The surface that this nanobody covers on its target, a bacterial transcriptional regulator, is a stretch of β-strands bordered by loops. Aromatic rings, a methionine and a leucine lie there among several charged side chains.

Target sequence: MSSTLEYIEFICNQIDEEWHPSYRKMFGDYFVYIRNKPIILVCDDVAYVKKLPCIASLMKDAESDIPFQGANEWYILDIEDRALVDEVVSALEKVSTVPLKRKRKKTP

Starting nanobody: EVQLVESGGRLVRTGGSLRLSCAASGRTSGIHAMGWFRQAPGKEREVVAAIRVRDGSTWHADFVKGRFTISRDNAKNTVYLQMNSLKPEDTAVYYCAAVDDPFLDVALVNYWGQGTQVTVSS

In silico complex, binder last:
Amino acid sequence: MSSTLEYIEFICNQIDEEWHPSYRKMFGDYFVYIRNKPIILVCDDVAYVKKLPCIASLMKDAESDIPFQGANEWYILDIEDRALVDEVVSALEKVSTVPLKRKRKKTP
Amino acid sequence: EVQLVESGGRLVRTGGSLRLSCAASGRTSGIHAMGWFRQAPGKEREVVAAIRVRDGSTWHADFVKGRFTISRDNAKNTVYLQMNSLKPEDTAVYYCAAVDDPFLDVALVNYWGQGTQVTVSS
């Protein structure tokens, strides 16, 4: 089974436009991008986020499941809870890496 | 760790064909997907095709559909990219990549190969 485009568009609509939500499909599943970072995995019309320490408190009451055979468990994200979604994507975006265009090295 | 070694890149004429190979070695048991990216001069690296190790499912970017085909030889841990009907805009360095995530995306790649140059002349 795979996720529907209708559901992906619903998920994107639950995300504040400031985050520039977009998506890509691969292998029948979708990844939702937040500021060009892959944050939300969608399999069989269920939204998942990685179990990272930065969202453990936010997601303390969430269900977990494997999104596909052979995967580790991920949190199931309640996409209808807009406040939770905003906090979760904010936290995950901060720790996610993006592909860099290499410029001259910058060290703080 | 995992090492990826590409081969097969060369100069070909427009309309020609080329087959790239990528051999994976080391601790490959955690790899979920493998595939090919390309990077043309002055452009960002972009995903070209991917194959899911578990069941052999494939994915191809729209700009190569009908022309490029990804495949895998499970016994040799080798992934191939058959490139047909080549165009000058296909000129790029092609990189093999592997991930232990469900998606072959540049932000998720765990292992990169060294790259192999493909040049398509007019």

All structures and outcomes here are model predictions, so experiments might tell a different story. Numbering runs sequentially along each chain and follows no antibody scheme. Mutations are always in the binder, and each variant is built from and compared with the incumbent, the best design so far.

F103S/V106S puts two serines into CDR3. F103 lies against target residues R24, K25, M26, Y30 and F31, while V106 only grazes target P99. The pair is predicted to be harmful. No reliable binding pose emerges, perhaps because serine cannot cover the area the ring does, though either mutation could contribute.

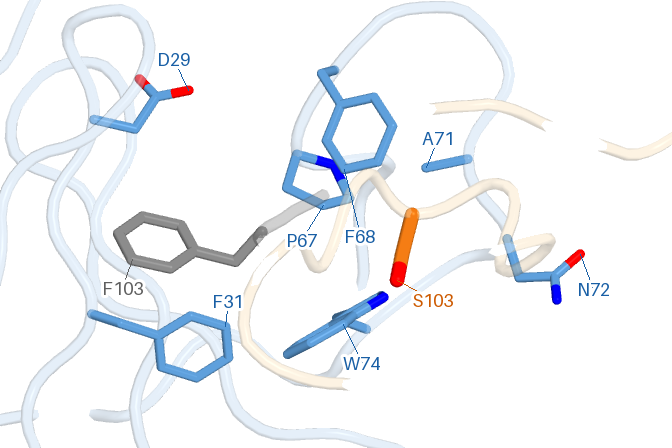
F103S is overlaid on the incumbent's pose near target F31, F68 and W74, with the old side chain gray, the new one orange and target residues blue. Here and below, any dashes link polar atoms that lie close in one sampled model; the description keeps to bonds found in a majority of the models.

In CDR2, I51V/R52T shortens two neighbors of the target's F27: R52 rests on that ring and I51 just reaches it. This variant is inferior by the score. Its placement is uncertain, and one possibility is that threonine lacks the reach of arginine.

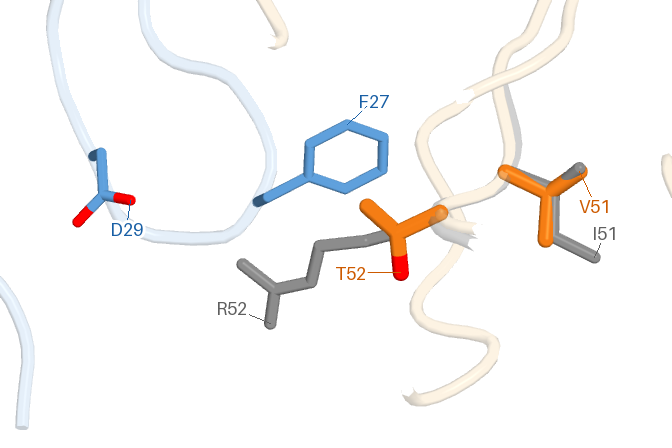
I51V/R52T is overlaid on the incumbent's pose beside target F27 and D29.

H32F/F103Y alters the CDR1 histidine that meets target F68 and adds a hydroxyl to the ring lying across the strands. The combination is computed to be unfavorable. Both positions stay aromatic, and with no dependable pose the cause is unresolved.

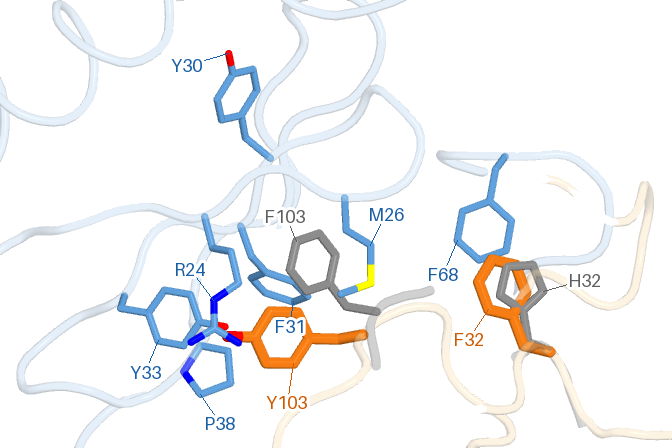
H32F/F103Y is superimposed on the incumbent's pose, with target M26, F31 and F68.

A50I/P102F enlarges A50, which touches target F27, and P102, which sits against target L41 and F68. The score rates the result inferior. The binder has no well-defined position, possibly because one or both sites lack room.

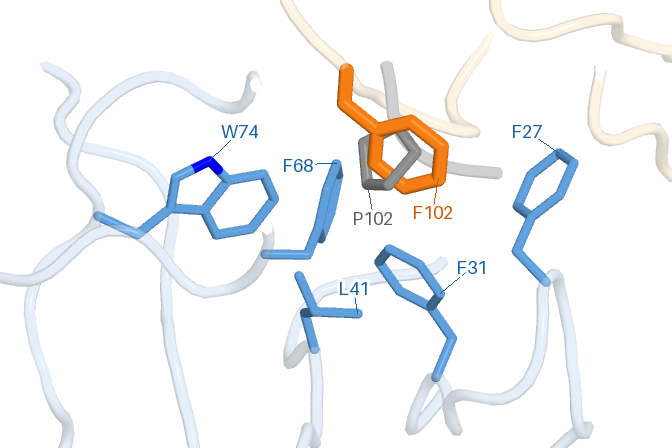
P102F is shown with target L41, F68 and W74.

F103N, on its own, swaps the ring over target M26 and F31 for a small amide. It is predicted to be harmful. No convincing complex forms, suggesting that this patch needs a nonpolar partner.

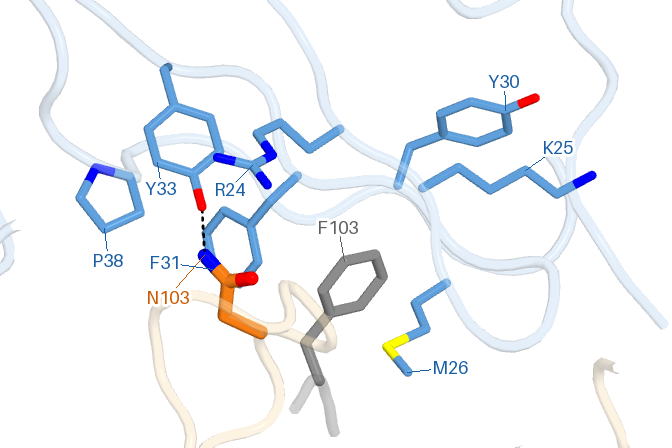
F103N is shown with target R24, M26 and F31.

R52L replaces the arginine on target F27 with a branched hydrocarbon. The change is computed to be unfavorable. Leucine usually suits an aromatic neighbor, yet the pose becomes uncertain, so arginine's length or charge may matter.

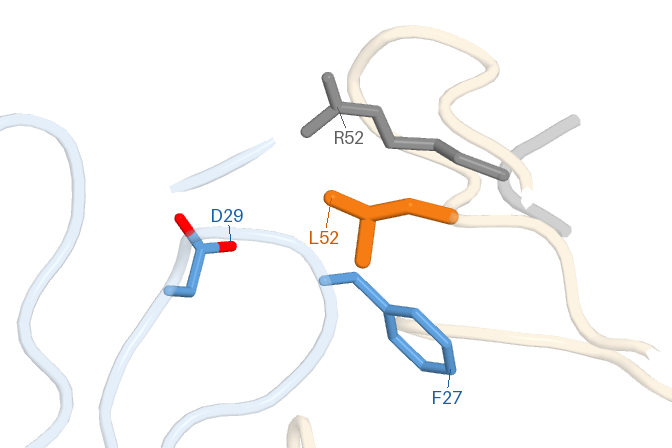
R52L appears beside target F27 and D29.

With F103W, a larger ring takes over from the one spanning target R24, K25, M26, Y30 and F31. The mutation is predicted to be harmless but brings no gain, and the incumbent stays. Tryptophan keeps those contacts and hydrogen-bonds to target Y33, a bond that may merely repay the cost of displacing water.

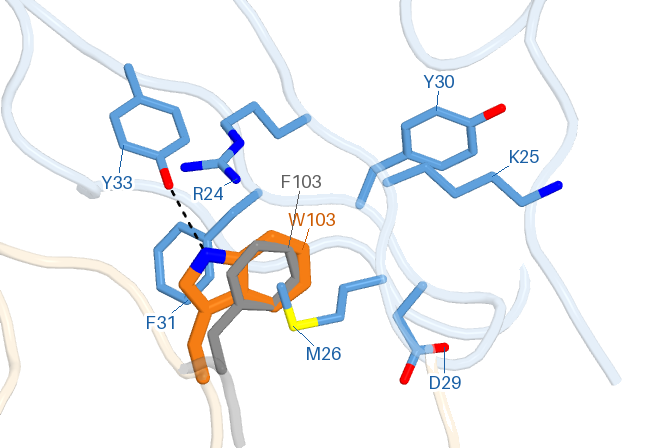
F103W is shown among target M26, F31 and Y33.

A50V/W59E changes two residues touching target F27, of which W59 also leans on target M26 and hydrogen-bonds to the K25 backbone. By the score, the variant is inferior. It cannot be placed reliably. A carboxylate is plausibly a poor substitute for an indole here, although the valine may share the blame.

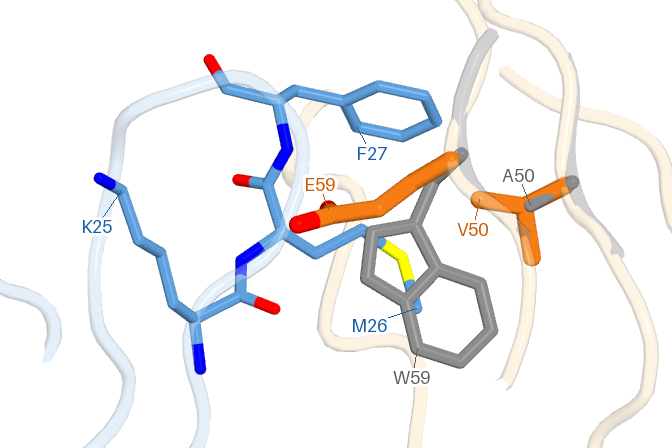
A50V/W59E is overlaid on the incumbent's pose at target K25, M26 and F27.

R52W offers target F27 an aromatic ring in place of its arginine partner. The predicted effect is harmful. No trustworthy pose results, which, as with leucine, suggests that hydrophobic surface alone cannot replace arginine.

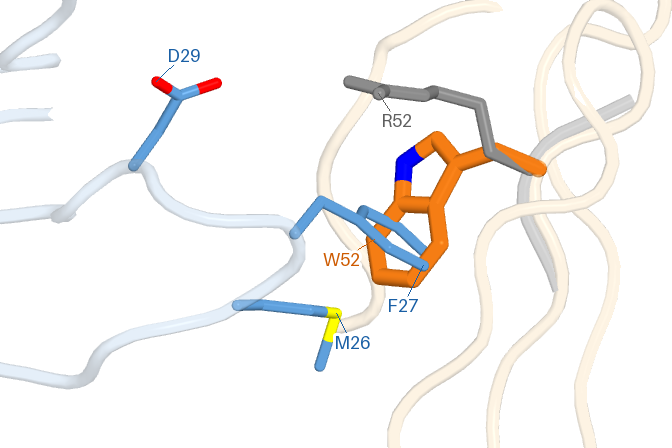
R52W is superimposed on the incumbent's pose near target M26, F27 and D29.

F103I makes the side chain lying across the strands aliphatic. It is about level by the score and is not kept. Isoleucine reaches only target M26 and F31, while binder P102 picks up F31 too. Nonpolar cover apparently suffices without a ring.

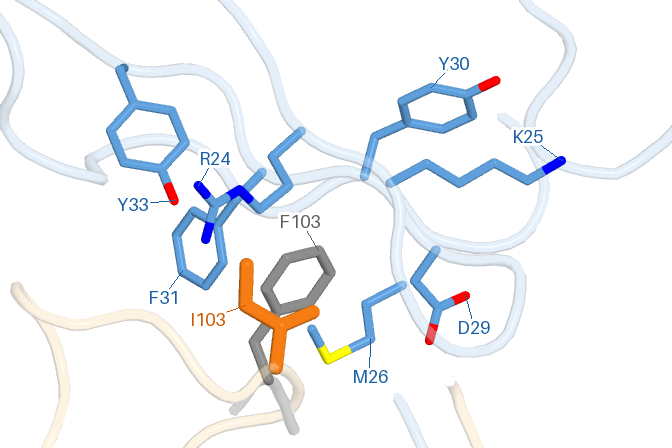
F103I is shown with target M26, Y30 and F31.

A50W/F103Q adds bulk at the alanine touching target F27 and puts an amide where F103 covers target M26 and F31. Together they are computed to be unfavorable. The binding geometry is unsettled; crowding, lost nonpolar contact or both could be responsible.

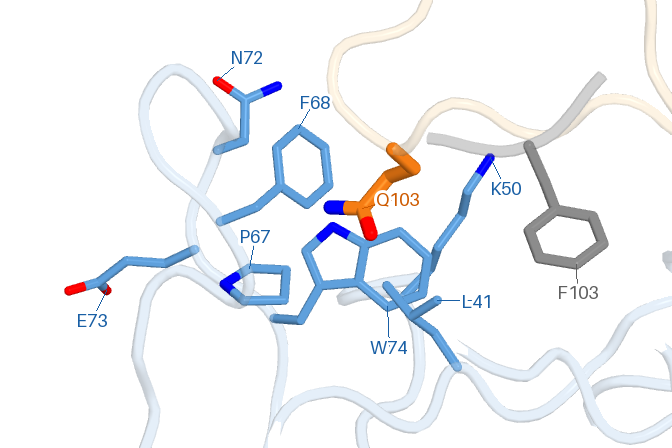
F103Q is overlaid on the incumbent's pose, with target L41, F68 and W74.

P102L/F103N replaces both the proline against target L41 and F68 and the adjacent ring on the strands. This variant is inferior by the score. It has no clear pose, and since F103N does the same alone, it says little about leucine.

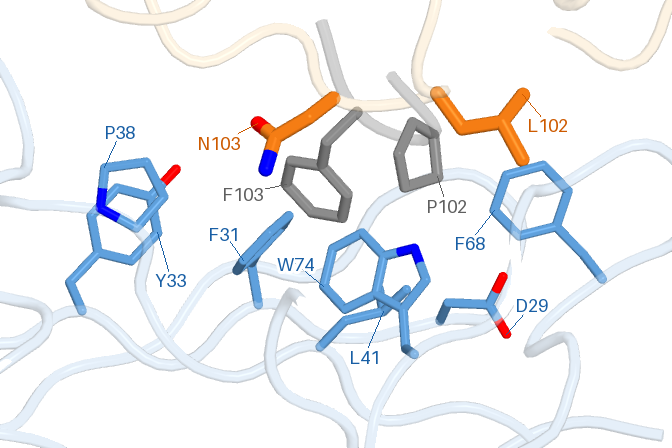
P102L/F103N is superimposed on the incumbent's pose near target F31, L41 and F68.

R52Y/V106K exchanges the arginine on target F27 and the valine that brushes target P99. The prediction is that the pair is harmful. Placement is again doubtful, in keeping with the other R52 replacements, though lysine's role is not isolated.

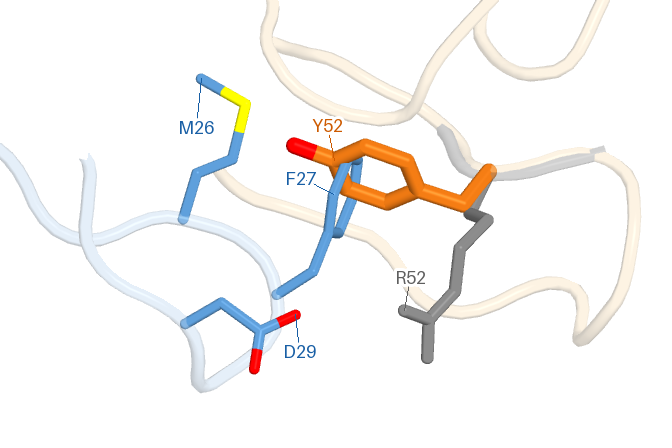
R52Y is overlaid on the incumbent's pose beside target M26, F27 and D29.

A33V/R54I modifies two marginal contacts, A33 with target F27 and R54 with target Q69. The variant is superior by the score and becomes the incumbent. V33 now presses on F27 and I54 on Q69, and binder S57 also meets F27. Closer packing around these target loops is the likely benefit, but neither mutation can be credited alone.

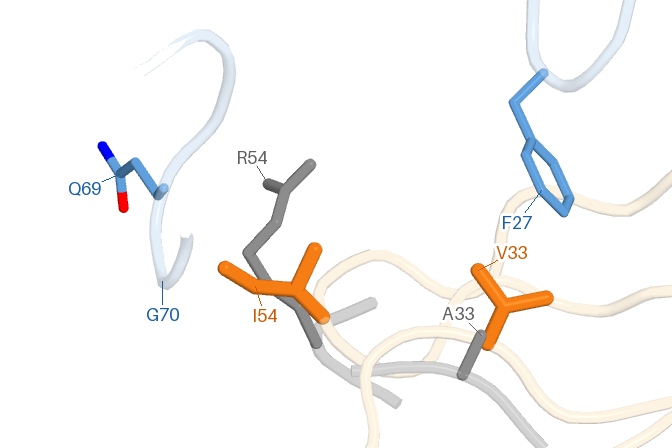
A33V/R54I is shown with target F27 and Q69.

D101L removes the CDR3 aspartate that forms a salt bridge with target K50. It is computed to be strongly favorable and is carried forward. The pose shifts, with L101 settling against target F31, F68 and W74 and binder L104 against target M26. Burying leucine among these rings probably outweighs the ion pair, whose charges must compete with water.

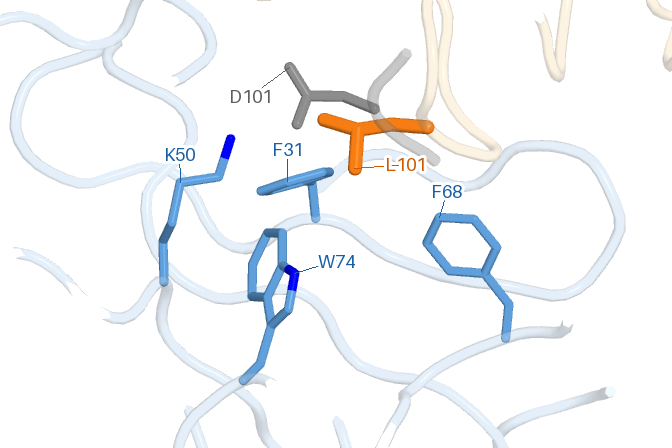
D101L is shown with target F31, K50, F68 and W74.

S57A/F103I strips the hydroxyl from the serine on target F27 and again replaces the ring on the strands with isoleucine. The pair is predicted to be helpful and joins the incumbent. A57 stays on F27, and after another shift in pose I103 reaches all of phenylalanine's former partners. Binder A50, P102 and A107 gain contact with target M26, D29 and P99, respectively. F103I was neutral earlier, so the gain may come from alanine, from isoleucine's new surroundings or from both.

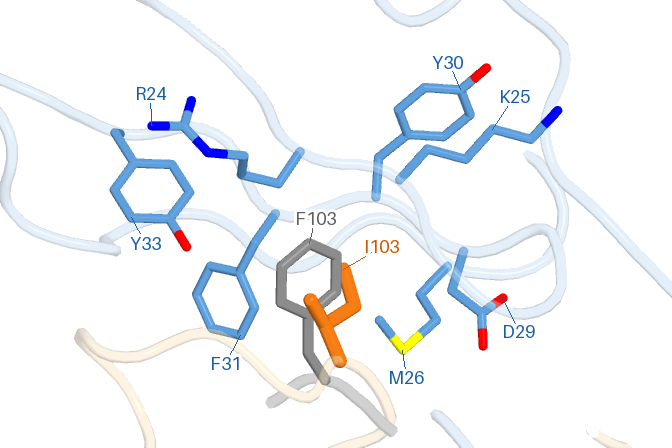
F103I appears among target R24, K25, M26, Y30 and F31.

L101F substitutes a ring for the leucine nestled against target F31, F68 and W74. The result is far inferior by the score, so leucine stays. F101 touches target K50 and W74 but loses F31 and F68, and binder A50 and P102 lose target M26 and D29. The larger, flatter side chain probably cannot fit where leucine does.

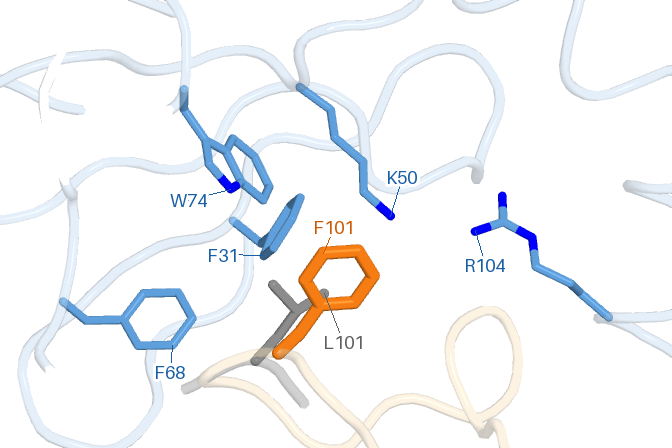
L101F is shown with target F31, K50, F68 and W74.

The best design overall carries A33V/R54I/S57A/D101L/F103I. It is far superior to the start by the score, and its interface is predicted with confidence.

Final nanobody: EVQLVESGGRLVRTGGSLRLSCAASGRTSGIHVMGWFRQAPGKEREVVAAIRVIDGATWHADFVKGRFTISRDNAKNTVYLQMNSLKPEDTAVYYCAAVDLPILDVALVNYWGQGTQVTVSS

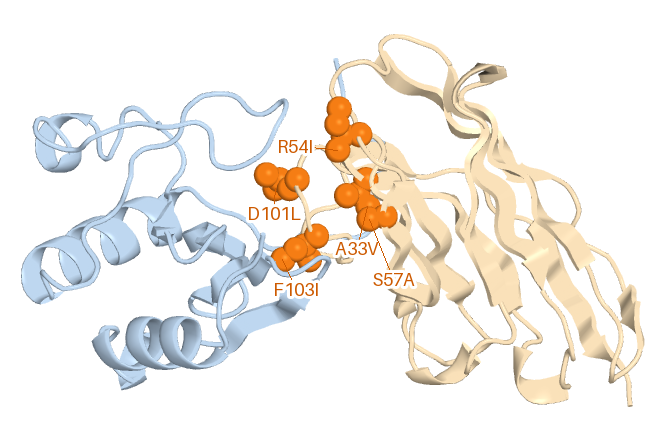
The final complex shows the target in pale blue and the binder in pale orange, with side chains that differ from the start as orange spheres.

The predictions favor a largely nonpolar CDR3 with side chains of the right shape. The clearest preference is for leucine at binder position 101, against target F31, F68 and W74, over either aspartate or phenylalanine. Position 103 needs hydrophobic cover for target M26 and F31 but accepts phenylalanine, tryptophan or isoleucine. Binder P102, L104, A107 and L108 extend the packing, and D105 pairs with target R24 and Y33, though none of these is tested alone.

Around target F27, the favored binder has compact V33, A50 and A57 alongside R52 and W59, while H32 and I54 meet target F68 and Q69. The predictions argue against replacing R52 or placing a small polar residue at 103. Less firmly, since the evidence comes only from paired mutations, they also discourage extra bulk at 50 or 102 and an acid at 59.